Side-chain choices in a minibinder for the methanesulfonate monooxygenase ferredoxin subunit

The surface our binder covers is a patch of strands, bordered by loops and a short helical stretch, on the ferredoxin subunit of bacterial methanesulfonate monooxygenase. It offers a mixture of nonpolar side chains, hydroxyls, acidic groups and exposed backbone. The binder has 63 residues and meets this patch with two helices.

Target sequence: MSWTYLCDAADVAPNSLKLVDANDIRVVVANYGSGFRAIPPICPHMEEPLDESGVIANCVLTCTKHLWAWNLISLELLGETEKPLKTYELKEEDGKLLAFIAEELTYDFEEEDDMDDDFFSKS

Starting binder sequence: MSERMYRMRLGREEYLMSALEMQIREAKAFGKTTPEWLEFLKRKFRRVTRIRYDHIEQWEASQ

Modelled complex:
């Protein structure tokens, strides 16, 4: 079991995002008003820090760099968004937010338009 | 960027600005507000405003 303390629930105000360090893994805690999500610290589109670039409104997280957005209740992709938001399982115990962290969640940002040496070696 | 995508992005940015203005107003009126939390919301508003302005400049320069 790898339930890891993130922060106190009271430390994350409604519609805010807080970057925390959980055993050397960076996690963003989002409070969308009626609940919380624990997510990787960067936008799945590109390496944009969500604690700085993210805005929460009406339970929707929008990364303001390119306006990718996700409903934080349903995790539905909104607007021009093409990749799902990865999440850690989260629970609240005695006012503390904990995430189940088996491994750090990351996104693949390979340059798909630049078919480089790695792809060439297989073709 | 197409004109359709440009106008959609401007509309979404305006929506976010309006939502943040409402959050600031509600925080002042109904909730406990720290100076830090209020500044956080204002910082987000300024960020969205700057991004919207930059998109307008880029579009106009490309016409």
């Amino acid at each position: 079991m790898s339930w890891t303390y993130l922060c106190d629930a009271a430390d994350v105000a409604p519609n805010s995002l807080k970057l925390v360090d959980a055993n050397d893994i960076r996690v963003v805690v989002a409070n969308y008003g009626s609940g919380f999500r624990a997510i990787p610290p960067i936008c799945p589109h590109m390496e944009e820090p969500l604690d700085e670039s993210g805005v929460i409104a009406n339970c929707v997280l929008t990364c303001t760099k390119h306006l990718w957005a996700w409903n934080l209740i349903s995790l539905e992709l909104l607007g021009e968004t093409e990749k799902p938001l990865k999440t850690y399982e989260l629970k609240e115990e005695d006012g503390k937010l904990l995430a189940f962290i088996a491994e750090e969640l990351t996104y693949d940002f390979e340059e798909e338009d630049d078919m480089d040496d790695d792809f060439f070696s297989k073709s | 960027m197409s004109e359709r995508m440009y106008r959609m992005r401007l509309g979404r940015e305006e929506y976010l600005m309006s939502a943040l203005e409402m959050q600031i107003r509600e925080a002042k009126a109904f909730g406990k507000t720290t100076p830090e939390w209020l500044e956080f919301l204002k910082r987000k508003f300024r960020r969205v405003t700057r991004i919207r302005y930059d998109h307008i400049e880029q579009w106009e320069a490309s016409q």

All structures and binding effects here are computed, and only experiments could confirm them. Each variant carries one substitution in the binder and is compared with the parent, meaning the best design so far.

Is the Q23->M variant better, worse or the same as the parent at binding the target? Prediction: far worse. Q23, on the binder's first helix, rests against target N15 and hydrogen bonds to the backbone of target I56. Methionine has a similar reach but no amide, and the variant cannot be placed on the target with confidence. The missing hydrogen bond is a likely cause.

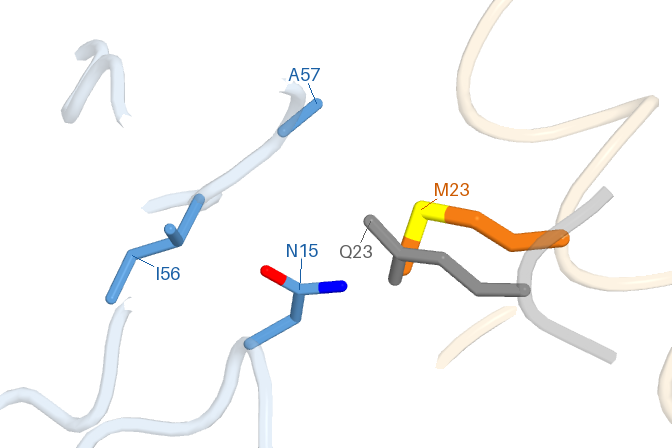
Q23->M near target N15, I56 and A57, with the old side chain gray, the new one orange and target residues blue. Throughout, dashed lines are the polar contacts of just the one model drawn; some don't hold up in repeat predictions, and the text doesn't count them.

Is the effect of K44->L on affinity positive, negative or null? Prediction: strongly negative. From the second helix, K44 hydrogen bonds to the target backbone at D51, E52 and G54 while lying against target G54 and V55. With leucine, no reliable binding arrangement emerges, probably because a hydrocarbon has nothing to donate to backbone carbonyls.

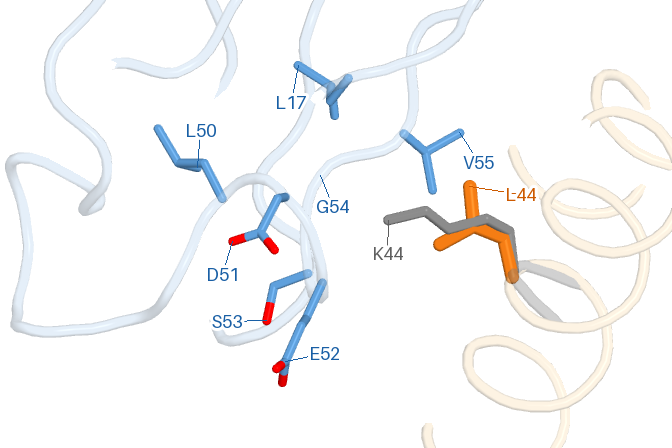
K44->L laid onto the parent's pose, near target D51, E52, G54 and V55.

Does the binder bind better with K44->Y? Prediction: no, far worse. Tyrosine can donate a hydrogen bond, yet this variant's placement is also uncertain. One hydroxyl on a rigid ring seems a poor replacement for a flexible, charged amine that reaches several backbone groups at once.

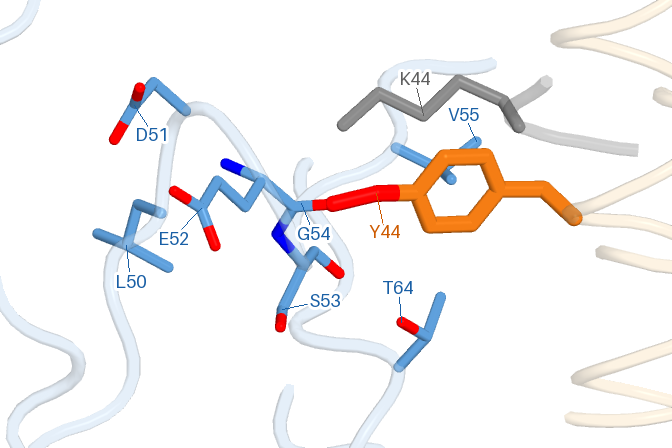
K44->Y near target D51, E52, G54 and V55.

Should we expect Y15->W to enhance or reduce affinity? Prediction: reduce it. Y15, on the first helix, hydrogen bonds to target N58. Tryptophan trades that bond for packing against target A57 and N58, and binder R12 stops packing against target L67. The larger ring apparently does not repay those losses.

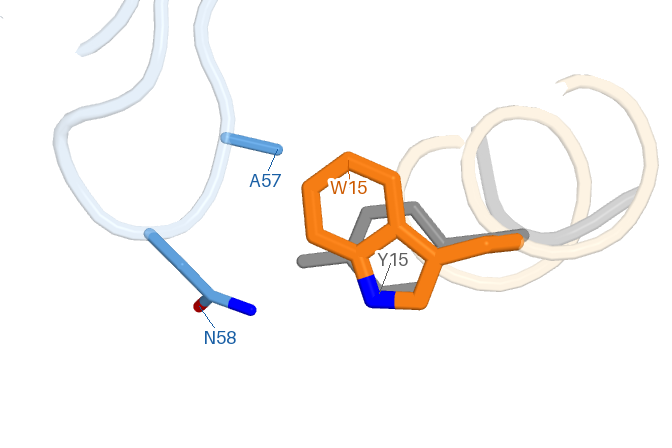
Y15->W beside target A57 and N58.

Does R47->V hurt binding? Prediction: yes, severely. R47, on the second helix, forms a salt bridge with target E48, lies against target E52 and S53, and hydrogen bonds to target S53 and T64. The valine variant has no dependable pose, plausibly because a short nonpolar branch cannot serve this polar cluster.

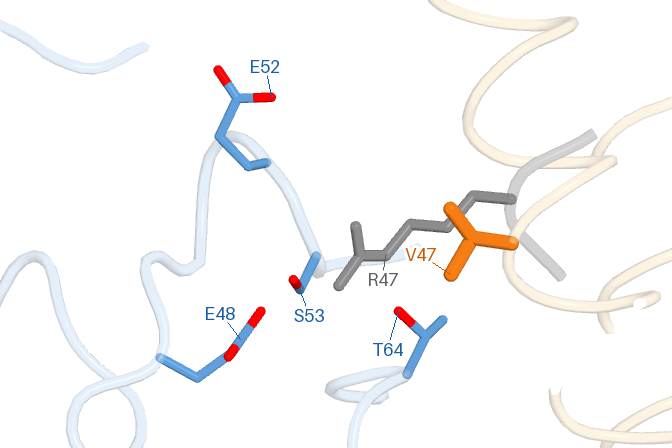
R47->V near target E48, E52, S53 and T64.

Is the L16->W variant better, worse or the same as the parent? Prediction: far worse. L16 extends from the first helix to sit against target T62. With tryptophan there, the binder's position is unresolved. We can suspect that the double ring needs more room than this site offers.

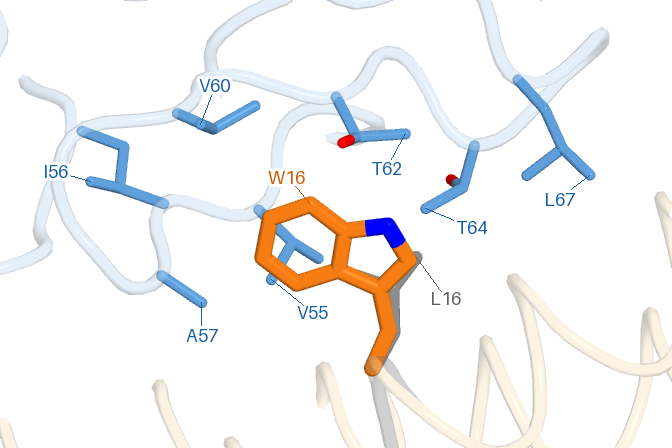
L16->W laid onto the parent's pose, near target V55, T62 and L67.

Is the effect of W37->H on affinity positive, negative or null? Prediction: positive. W37, on the second helix, leans on target loop residues A13 and P14. Histidine keeps the contact with A13 and adds a hydrogen bond to target S16, suggesting that a smaller, more polar ring suits this edge of the patch. This variant becomes the parent.

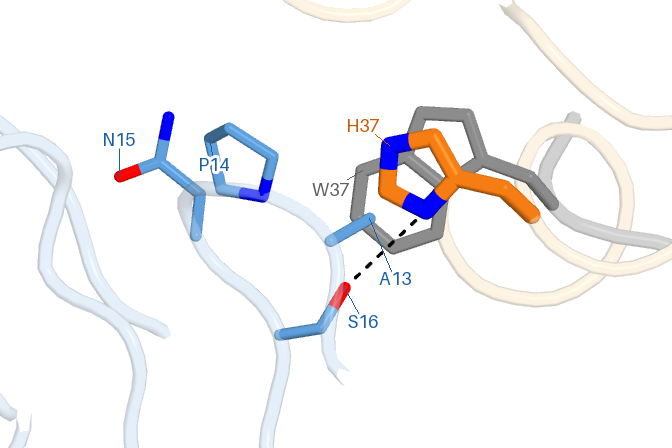
W37->H beside target A13, P14 and S16.

Does the binder bind better with L16->F? Prediction: no, far worse. Where leucine meets target T62, phenylalanine leaves us without a trustworthy complex to inspect. It is smaller than tryptophan, but its flat, rigid ring may still fit poorly in leucine's place.

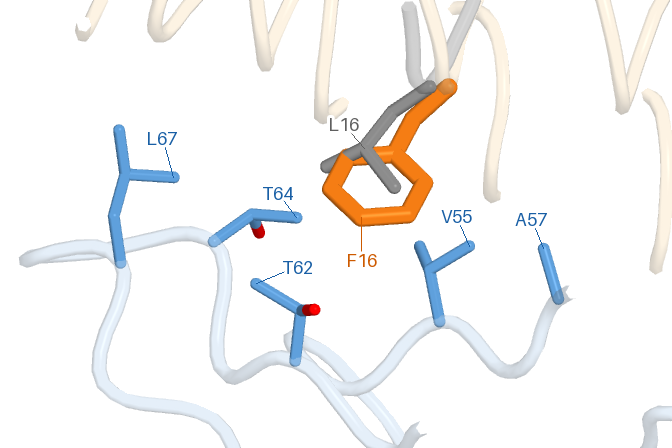
L16->F near target V55, A57, T62 and L67.

Is F40->E expected to enhance or reduce affinity? Prediction: enhance it. F40, on the second helix, simply rests on target S16. Glutamate preserves that contact and hydrogen bonds to both S16 and the backbone of target L17, probably satisfying donors that a phenyl ring cannot. Elsewhere, binder L16 gains contact with target V55, while H37 loses its hydrogen bond to target S16 and K44 its bond to the backbone of target E52. The parent now carries H37 and E40.

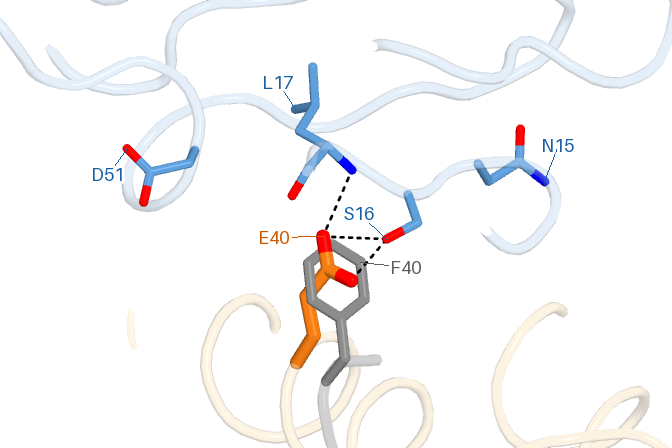
F40->E beside target S16 and L17.

Does L16->F hurt binding in this new parent? Prediction: yes, severely. Leucine here touches target V55 and T62, whereas phenylalanine touches target T62 and L67. Losing V55 may contribute, but the ring also fares badly in the previous parent, whose leucine lacks that contact. A mismatch of shape is the more general inference.

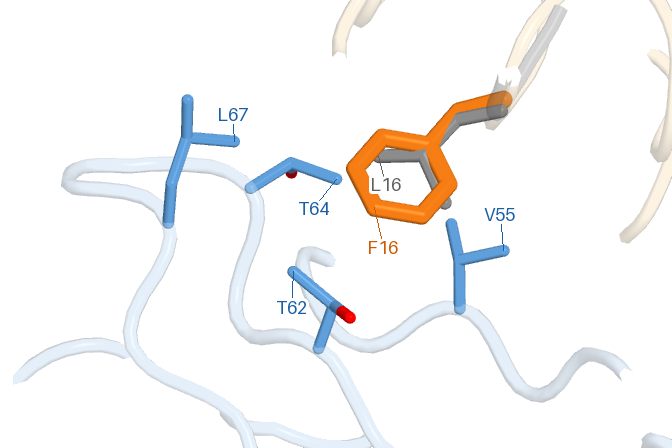
L16->F near target V55, T62, T64 and L67.

Is the I51->Q variant better, worse or the same as the parent? Prediction: about the same. I51, on the second helix, packs against target T64. Glutamine hydrogen bonds to that residue's backbone instead, while binder R47 loses its own bond to T64. The gain and losses seem to cancel, and the parent keeps I51.

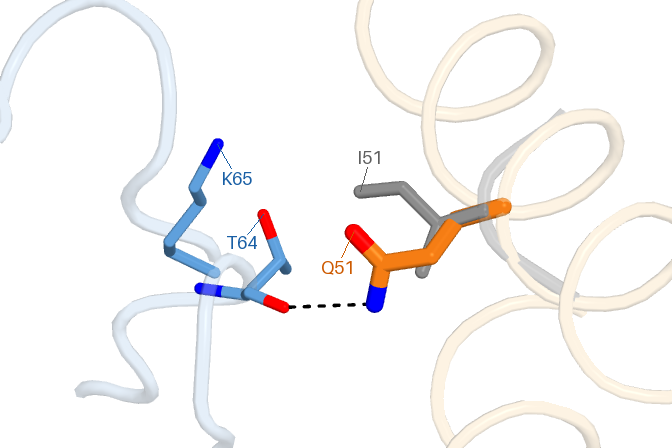
I51->Q beside target T64 and K65.

Is the effect of R47->Y positive, negative or null? Prediction: strongly negative. Tyrosine lies against target T64 but gives up the salt bridge to target E48 and the hydrogen bonds to target S53 and T64. Binder I51 also loses contact with T64. A new contact between binder M8 and target E80 appears to be little compensation for that polar network.

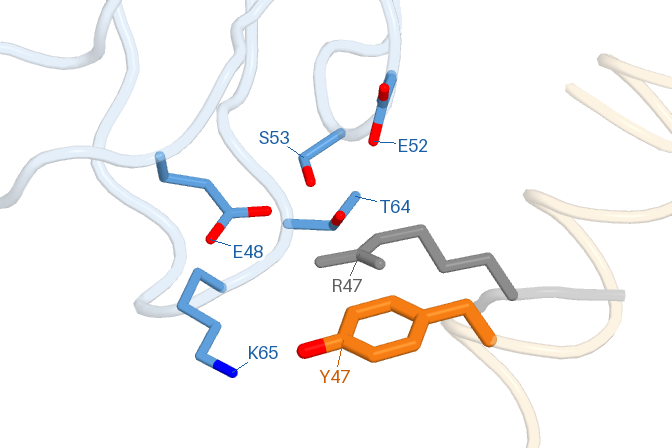
R47->Y near target E48, S53 and T64.

Does the binder bind better with R43->Y? Prediction: no, about the same. R43, on the second helix, has no consistent partner on the target in this parent. Tyrosine settles against target E52, but an added contact need not bring a net gain in binding energy. R43 stays.

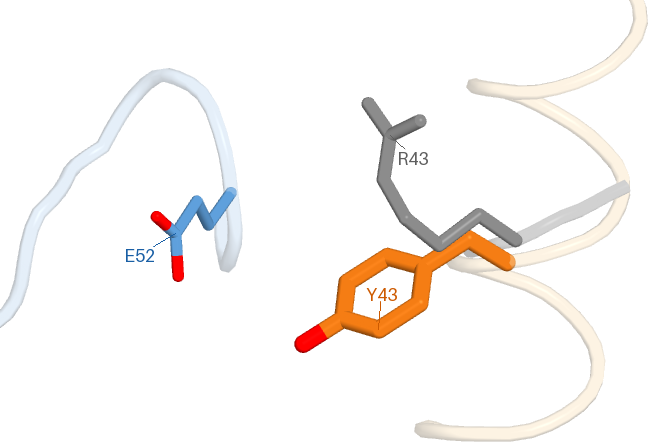
R43->Y beside target E52.

Should we expect R47->Q to enhance or reduce affinity? Prediction: reduce it. Glutamine retains the hydrogen bonds to target S53 and T64, which may be why it costs less than valine or tyrosine. It loses the salt bridge to target E48 and the packing against S53. Binder R43 also gains contacts with target E52, and H37 loses its contact with target A13. Taken together, the substitutions at position 47 suggest that both charge and hydrogen bonding matter.

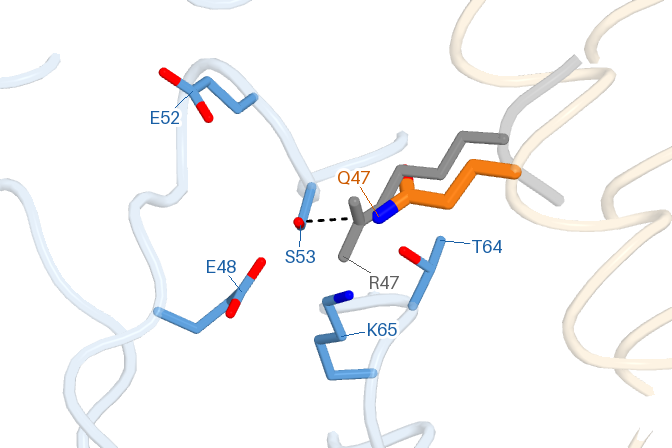
R47->Q near target E48, E52, S53 and T64.

Does M8->F hurt binding? Prediction: no, binding is essentially unchanged. M8, on the first helix, makes no lasting contact in this parent, and phenylalanine only grazes target E80. The position seems too peripheral for the ring to matter, and methionine remains.

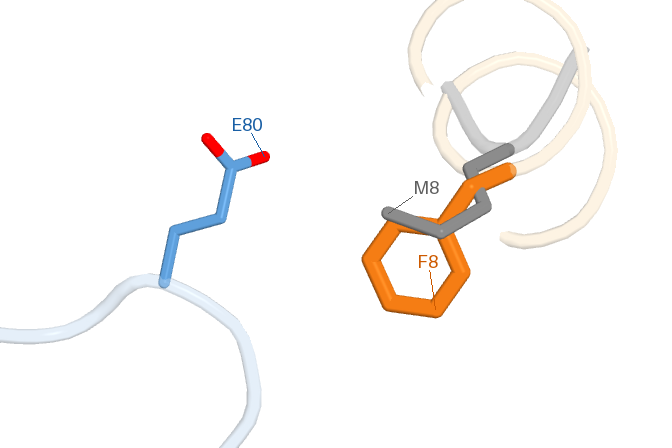
M8->F near target E80.

Is the E13->L variant better, worse or the same as the parent? Prediction: better. Both side chains reach from the first helix to target L67, but leucine gives that nonpolar residue a nonpolar partner. It probably also avoids the cost of stripping water from a carboxylate. Binder M8 gains contact with target E80 as well. L13 joins H37 and E40 in the parent.

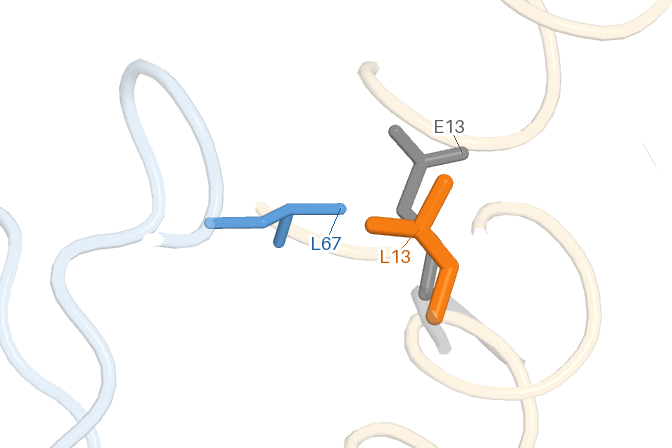
E13->L beside target L67.

Is the effect of A19->M on affinity positive, negative or null? Prediction: roughly null. A19, on the first helix, just brushes target A57, and methionine makes fuller contact with it. The contacts do not explain why this brings no benefit. The parent keeps alanine.

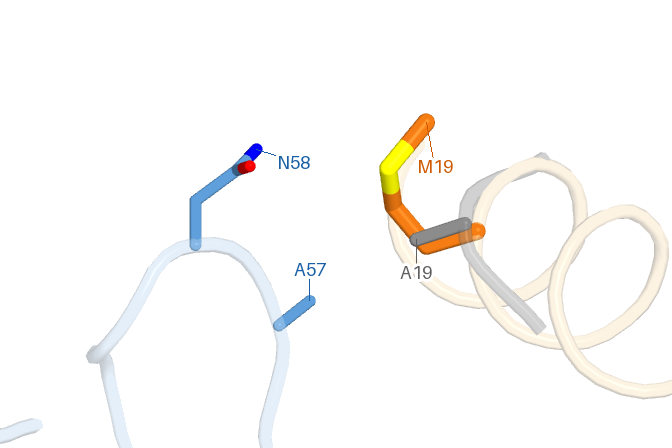
A19->M beside target A57 and N58.

Does the binder bind better with L20->M? Prediction: no, worse. Either residue at this first-helix position sits against target V55, so we look to its surroundings. Binder L16 loses contact with V55, and E40 loses its hydrogen bond and packing with target S16, although K44 gains packing against target E52. Leucine's branched shape may help seat both helices.

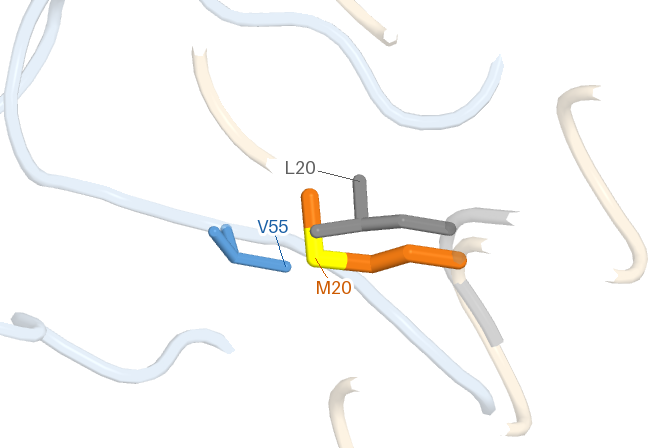
L20->M beside target V55.

Is L20->W expected to enhance or reduce affinity? Prediction: reduce it greatly. Tryptophan still touches target V55, and binder Q23 gains a hydrogen bond to target N15. However, binder E40 loses its hold on both target S16 and the backbone of target L17. The bulky ring probably disturbs the fit more than methionine does, and L20 stays.

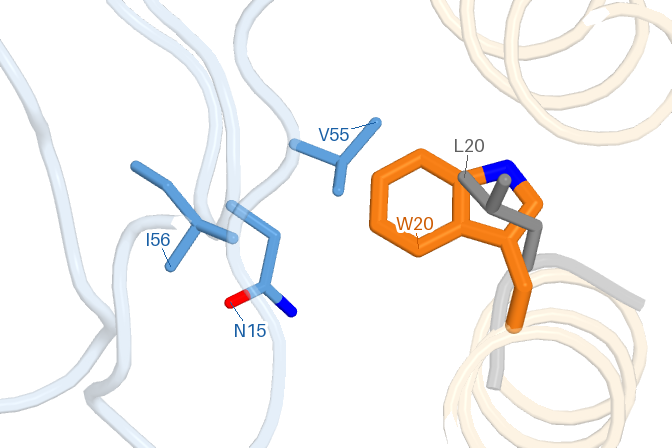
L20->W near target N15, V55 and I56.

The best design of the series carries W37->H, F40->E and E13->L, and it is predicted to bind far better than the start, with a confidently modelled interface.

Final binder sequence: MSERMYRMRLGRLEYLMSALEMQIREAKAFGKTTPEHLEELKRKFRRVTRIRYDHIEQWEASQ

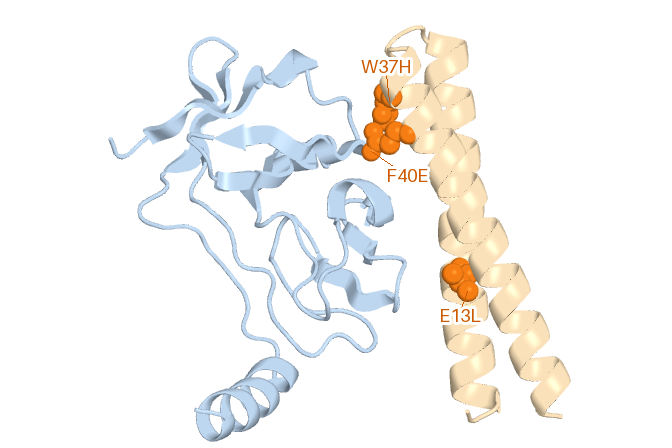
The whole final complex, with the target pale blue, the binder pale orange and the substituted side chains L13, H37 and E40 as orange spheres.

So what does this target want from a binder? On the first helix, the predictions favor leucines at positions 13, 16 and 20, covering target L67, T62 and V55. Polar groups flank them: glutamine at 23 reaches the backbone of target I56, and tyrosine is preferred to tryptophan at 15. Binder R9 and R12 contact target L67, and R9 pairs with target E80, though no variant tests them.

On the second helix, the predictions favor hydrogen bonding and charge: histidine at 37 beside target A13, P14 and S16, glutamate at 40 for target S16 and the L17 backbone, lysine at 44 for the target backbone at D51 and G54, and arginine at 47 for target E48, S53 and T64. They are indifferent to the substitutions tried at binder positions 8, 19, 43 and 51. They argue against aromatic rings at 16, methionine or tryptophan at 20, and giving up the polar ends of Q23, K44 or R47.